Researcher: The target is an SCP2 domain-containing protein from Gammaproteobacteria.

Target sequence: MKMTLLLIALGLKLQANALLDQSFRKKIRHINRIVVIKTADGKHSYSYLFRNNMIFCHPGSNKHATVELIWADPEKALQVMLSNEQLDTFSAMGKGELVIKGNFQDALWFTDIAT

Starting minibinder: MDEFAALFIRQVEELAEALSNDGDEEAYEFLQEIYDFLAEVKKSSGGNGRKTKEFVRRFLEILERFFEKF

In silico complex, binder last:
């Protein structure tokens, strides 16, 4: 259950940054991307839609995703995502704990704006 | 700004629903803070952009405190 809470909370953080932080708004300006974060066991998934300089979120996957970030283990995902360190995310990718499906540039962009 | 506030509040309500289903005592305290926030926002809602930013900023502080306990 903590993974689901984290995924919803991330969406709220991104939406709040879009309202409150001009530097963040520049990073999402004119971006049309759909990012899915999910776990390999299929129990957790959440979608983040970047369009019209706004961020929309919904539970579950999205068939129009430009990239999927797939965590092998929800506990590891929590540990890495809560560290708020981009290097921990890159390390997870290198260890195979986080698998990227789709546009890798979109994944790098997302990890940059989400940190 | 009215559209943003509605979307944000709906997402906060989704978080509250997920917390209420969790059953954790730590989640209960957080859930109370969320309910108090929602009550304040509904009482004050009127499409004021400055008020919306203040509410969003305050909610981020609540959220950060919750995740520090993880």
């Amino acid at each position: 259950m903590k993974m689901t809470l984290l995924l919803i909370a991330l969406g709220l953080k991104l939406q709040a940054n879009a309202l409150l932080d001009q530097s963040f708004r520049k990073k999402i300006r004119h971006i049309n991307r759909i990012v899915v974060i999910k776990t390999a066991d299929g129990k957790h998934s959440y979608s983040y839609l970047f369009r019209n300089n706004m961020i929309f979120c919904h539970p579950g996957s999205n068939k129009h995703a430009t990239v999927e970030l797939i965590w092998a283990d929800p506990e590891k995902a929590l540990q890495v995502m809560l560290s708020n360190e981009q290097l921990d995310t890159f390390s997870a990718m290198g260890k195979g704990e986080l698998v990227i499906k789709g546009n890798f540039q979109d994944a790098l962009w997302f990890t940059d704006i989400a940190t | 700004m009215d559209e943003f506030a509605a979307l944000f509040i709906r997402q906060v309500e989704e978080l509250a629903e997920a917390l209420s289903n969790d059953g954790d005592e730590e989640a209960y305290e957080f859930l109370q803070e969320i309910y108090d926030f929602l009550a304040e926002v509904k009482k004050s809602s009127g499409g004021n952009g400055r008020k919306t930013k203040e509410f969003v900023r305050r909610f981020l502080e609540i959220l950060e405190r919750f995740f520090e306990k993880f």

Modeller: Every structure and outcome here is predicted, and none is measured.

Researcher: Is predicted binding worse or better with L15R, in the binder's first helix?

Modeller: Far worse. The leucine lies against target L5, I8 and L12, whereas the arginine version cannot be placed reliably on the target. Burying a charge among those hydrophobic side chains is probably too costly. The starting design remains the parent, meaning the best design so far, on which each replacement is made and judged.

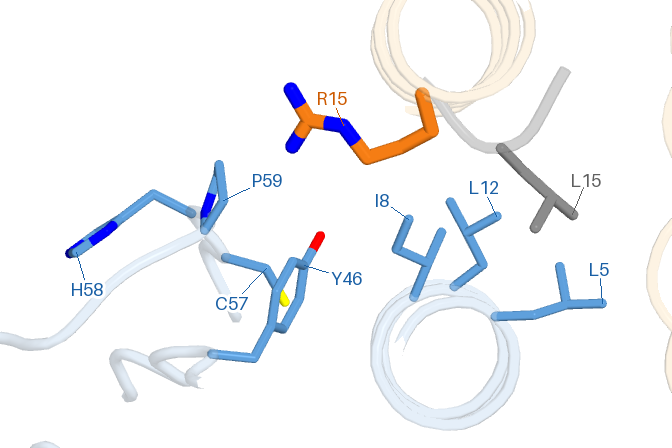
Binder L15R near target L5, I8 and L12, with the old side chain gray, the new one orange and target residues blue. Dashes in these pictures mark polar contacts in a single prediction; a bond that most other predictions lack is treated as absent in the text.

Researcher: Does L19P, further along that helix, improve binding, or is it a liability?

Modeller: It's a predicted liability. The binder's leucine rests on target L5, while proline loses that contact and only grazes target M1. Proline also lacks the backbone NH that a helix uses for hydrogen bonding, so it may distort this stretch.

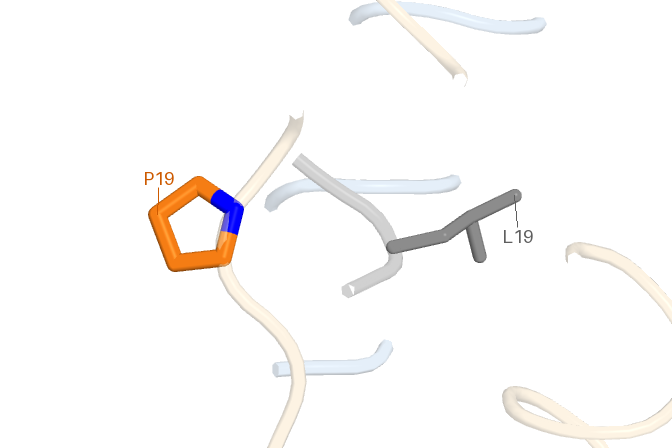
Binder L19P, with the old binder superimposed on the new pose.

Researcher: Does V56A, in the binder's third helix, leave binding intact?

Modeller: No, it severely impairs predicted binding. Valine meets target A16, L19 and L20, but alanine reaches only L20. The missing methyl groups likely leave a gap against this nonpolar patch.

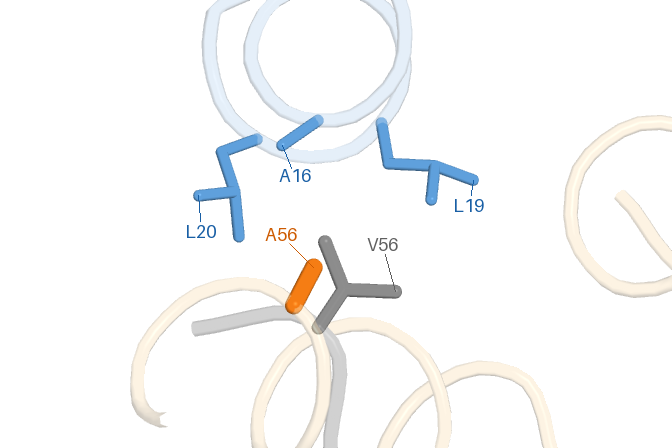
Binder V56A beside target A16, L19 and L20.

Researcher: Does K53P, a turn earlier, make a stronger binder, a weaker one, or no change?

Modeller: A weaker one, by prediction. Lysine lies along target L19 and L20, presumably using the hydrocarbon part of its side chain. Proline only brushes L20, and both its shorter reach and its backbone constraints could contribute.

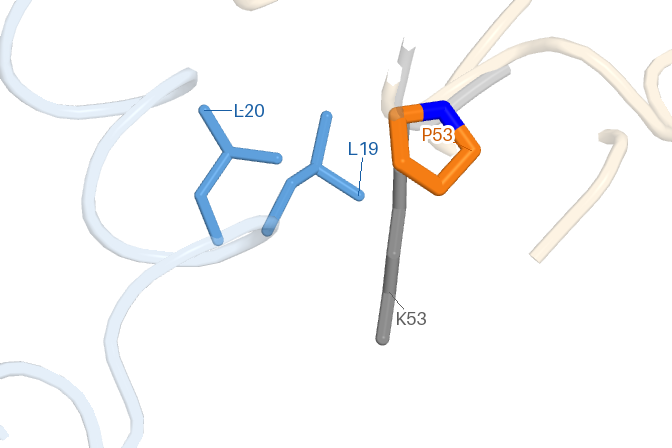
Binder K53P beside target L19 and L20.

Researcher: Back in the first helix, is binding worse or better with L15V?

Modeller: It is predicted to be worse. Valine keeps target I8 and L12 but falls short of L5, and binder E14 loses its hydrogen bond to target Y46. Being hydrophobic seems insufficient here without the length to span the patch.

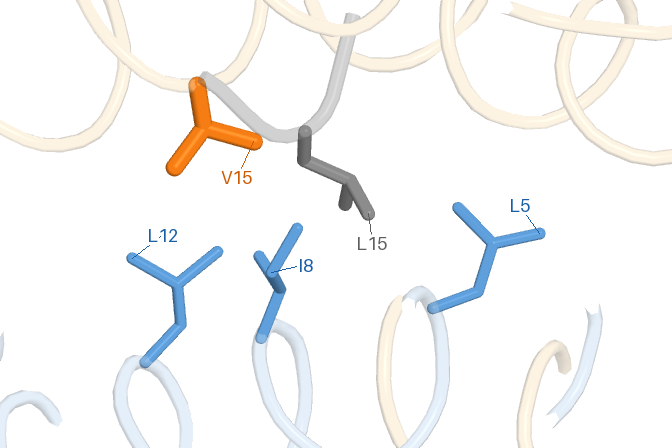
Binder L15V with target L5, I8 and L12.

Researcher: Is L63A, in the third helix, an improvement or a liability?

Modeller: A large liability in the prediction. Leucine only skims target A9 and L12, yet with alanine no dependable bound arrangement emerges. Such light contacts don't explain the loss, though a longer side chain may fill space or support neighbouring binder residues.

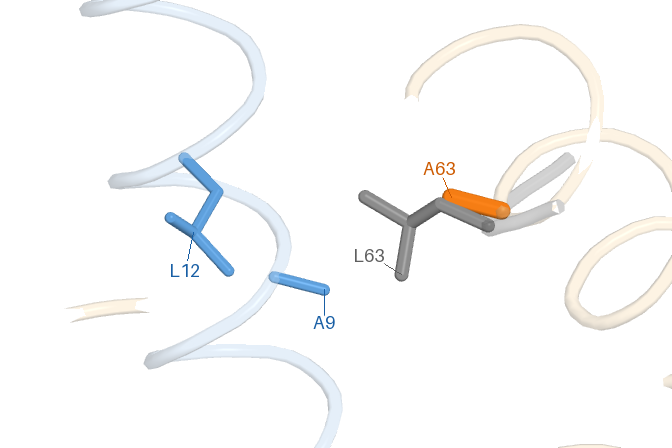
Binder L63A with target A9 and L12.

Researcher: Does L60N, in the same helix, leave binding intact?

Modeller: No, it impairs modelled binding. Leucine touches target K13 and A16, while asparagine keeps only A16. A polar amide probably covers alanine and the lysine's hydrocarbon stem less well, and new contacts from binder F66, F67 and F70 don't make up for it.

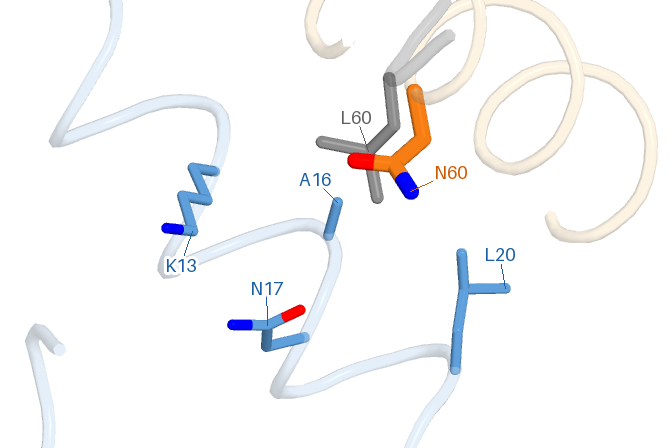
Binder L60N near target K13, A16, N17 and L20.

Researcher: How would you sort A18V, in the binder's first helix: stronger, weaker or no change?

Modeller: Essentially no predicted change. Alanine is at the limit of contact with target L5 and I8, and valine settles against both, plus T4. Binder L15 loses target L12, however, which may cancel the gain. The parent stays as it is.

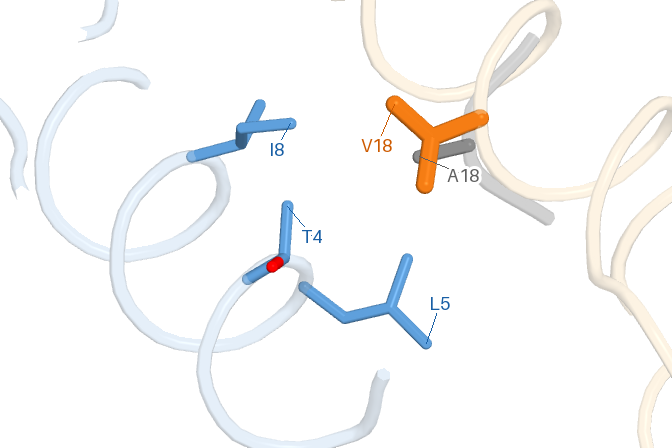
Binder A18V beside target T4, L5 and I8.

Researcher: Is binding worse or better with L15F?

Modeller: Neither; it is predicted to be about the same. Phenylalanine retains leucine's contacts with target L5, I8 and L12 and adds A9. The patch apparently accepts a larger nonpolar side chain without rewarding it, so leucine stays.

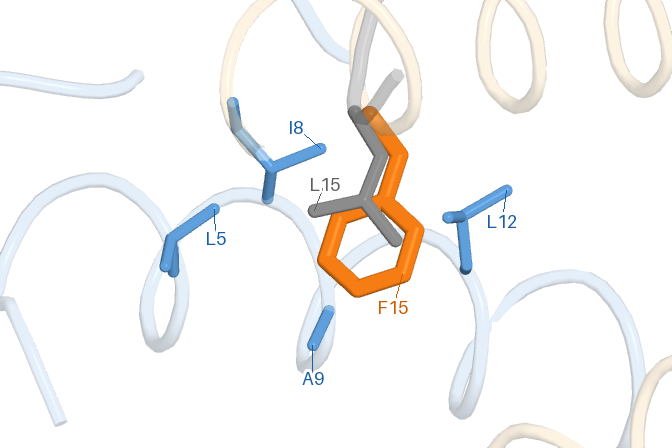
Binder L15F with target L5, I8, A9 and L12.

Researcher: Does F59Y, in the third helix, improve binding, or is it a liability?

Modeller: It's a serious predicted liability. Phenylalanine makes glancing contact with target L12, and the tyrosine version has no trustworthy placement. That contact alone can't account for the result. The added hydroxyl may end up buried without room or a hydrogen-bond partner.

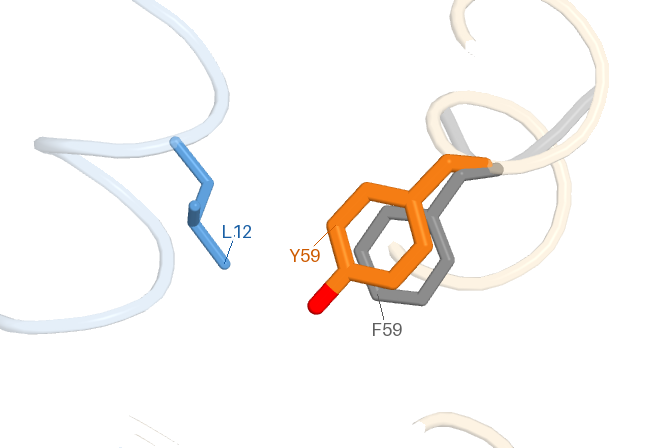
Binder F59Y near target L12.

Researcher: Does F70L, in the loop at the binder's C-terminus, leave binding intact?

Modeller: Yes, and it improves predicted binding. Leucine keeps phenylalanine's contacts with target K2 and L82 and adds L6. Nearby, binder L63 gains target K13 and binder F66 gains target A9. A smaller, more flexible side chain may let this end sit closer. F70L is carried into the new parent.

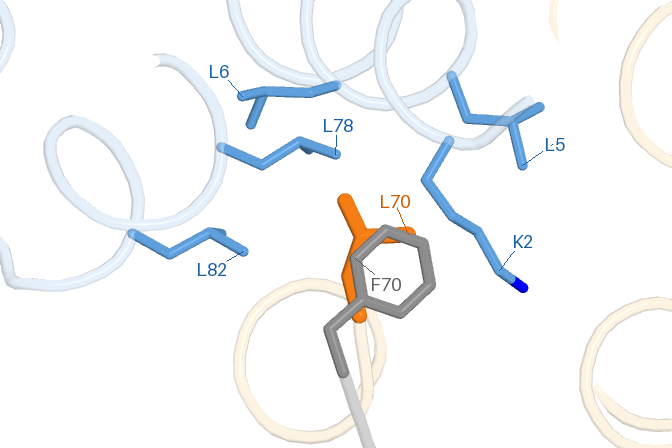
Binder F70L among target K2, L5, L6, L78 and L82.

Researcher: Against that parent, is binding worse or better with L70W?

Modeller: Worse, as modelled. Tryptophan holds target K2 and L82 but trades L6 for L5. Binder F66 also loses target A9, and binder F67 loses target K13, suggesting that the bulky ring shifts the adjoining helix. Leucine is retained.

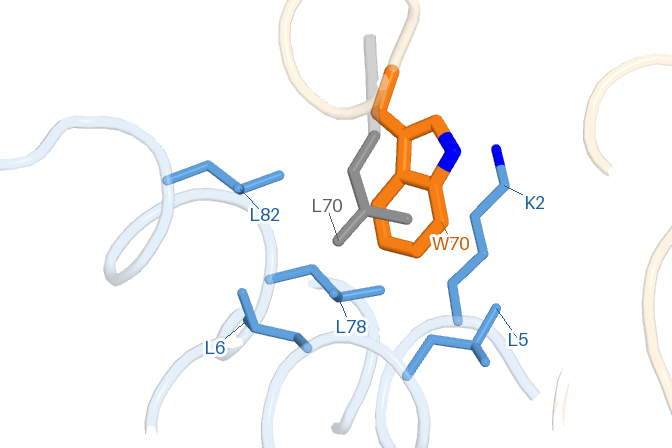
Binder L70W among target K2, L5, L6, L78 and L82.

Researcher: Does L63Q improve binding, or is it a liability?

Modeller: It improves predicted binding. In this parent, the leucine contacts target A9, L12 and K13. Glutamine keeps only A9 but forms a hydrogen bond to its backbone. Elsewhere, binder F67 exchanges target K13 for L5, and binder L70 loses target L6.

The hydrogen bond plausibly outweighs the lost packing. Together with the alanine round, this suggests that position 63 needs reach but can be polar if it has a partner. L63Q joins F70L in the parent.

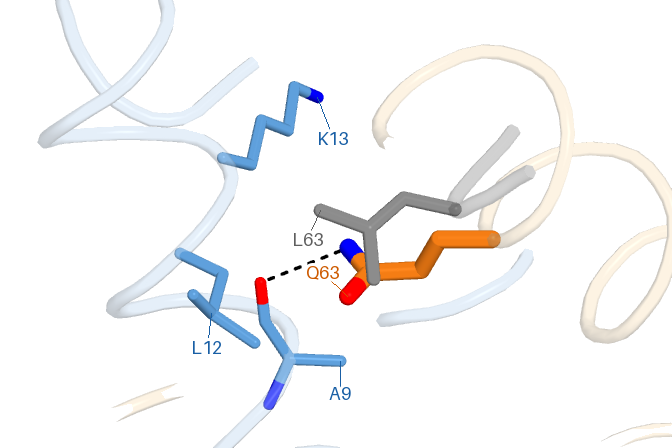
Binder L63Q beside target A9, L12 and K13.

Researcher: Does V12L, in the binder's first helix, leave binding intact?

Modeller: Yes, and binding is predicted to improve. Both side chains sit against target L12, and the only new contact is between binder L7 and target M54, so the contacts explain little. Leucine may fill the space more snugly, and it generally suits a helix better than valine does. V12L is carried forward too.

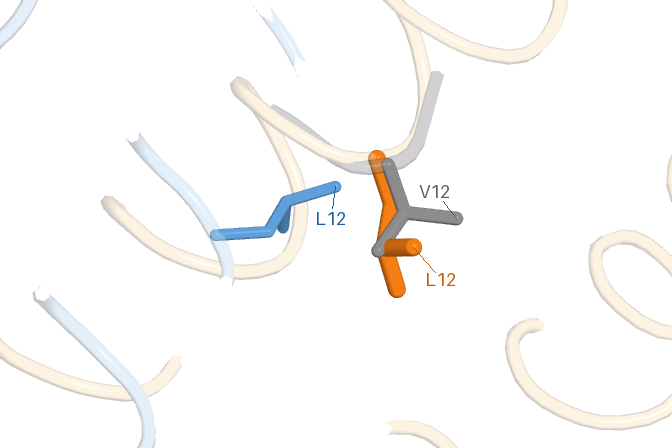
Binder V12L facing target L12.

Researcher: Where does L15Y belong: stronger binder, weaker binder or no change?

Modeller: A much weaker binder, by prediction. Tyrosine meets target L5, I8 and L12 just as leucine does, but binder D24 loses its salt bridge to target K2 and binder E14 leaves target P59. Binder F4 gains target A18 and R25, so the helix may be shifting. Since phenylalanine is tolerated, albeit in an earlier parent, the likely problem is a hydroxyl in a hydrophobic patch.

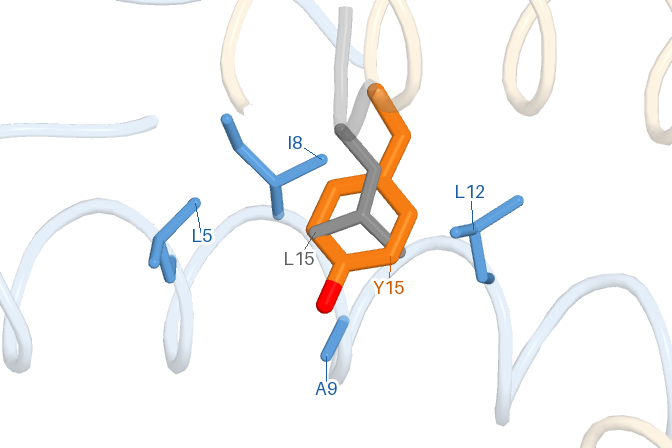
Binder L15Y with target L5, I8, A9 and L12.

Researcher: Is binding worse or better with F4M, near the start of the first helix?

Modeller: Neither; predicted binding is about unchanged. Methionine keeps the ring's contacts with target Q15 and L19 and extends to A18, M54 and I55. Meanwhile binder E14 loses target I8 and Y46, including the hydrogen bond to the latter. These changes may offset each other, and the parent keeps F4.

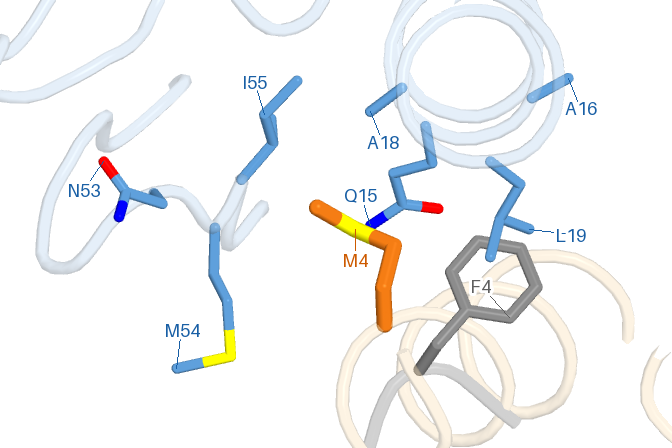
Binder F4M near target Q15, A18, L19, M54 and I55.

Researcher: Does Q11E, in the same helix, improve binding, or is it a liability?

Modeller: Neither; it's predicted to be neutral. Glutamine lies against target I8, L12 and C57 and hydrogen-bonds to target Y46 and the I8 backbone. Glutamate keeps the packing and the Y46 bond and also rests against Y46, but loses the backbone bond, as expected without an amide donor. Binder E14 also lets go of Y46. With no net gain, glutamine stays.

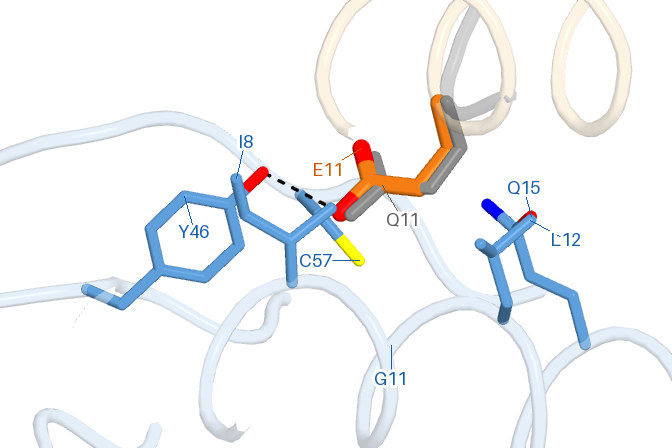
Binder Q11E near target I8, L12, Y46 and C57.

Researcher: Which design is best overall?

Modeller: The one combining V12L, L63Q and F70L. It is predicted to bind far better than the starting design, and its interface is modelled with confidence.

Final sequence: MDEFAALFIRQLEELAEALSNDGDEEAYEFLQEIYDFLAEVKKSSGGNGRKTKEFVRRFLEIQERFFEKL

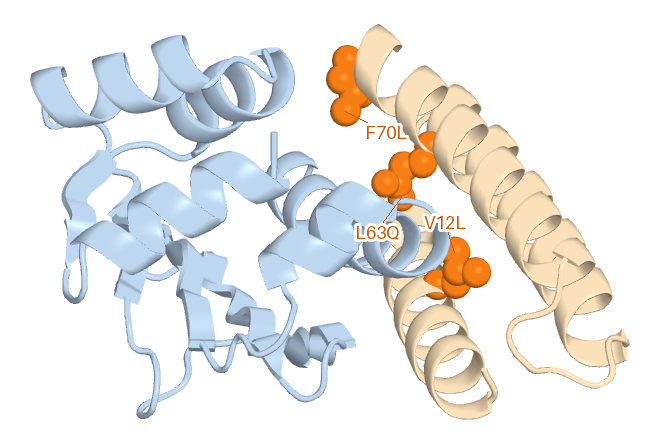
The final complex, with the target pale blue, the binder pale orange and the side chains changed by V12L, L63Q and F70L as orange spheres.

Researcher: What does this target want from a binder?

Modeller: The predictions favor well-fitted nonpolar side chains along the target helix that carries L5, I8, L12, A16, L19 and L20. On the binder's first helix, that means leucine at 12 and 19, and leucine or phenylalanine at 15. On its third, they favor V56, F59 and L60, with the long side chain of K53 alongside. At binder position 70, leucine does better than either aromatic residue tried.

Polar binder residues fit where they have partners. Q63 bonds to the backbone of target A9, Q11 and E14 bond to target Y46, and D22 and D24 form salt bridges with target K2, though only Q63 is shown by a replacement to bring a predicted gain.

The predictions argue against arginine at binder position 15, tyrosine at 15 or 59, asparagine at 60, proline at 19 or 53, and shorter side chains at 15, 56 or 63. Simply touching more of the target, as with binder M4, F15 or V18, brings no predicted benefit.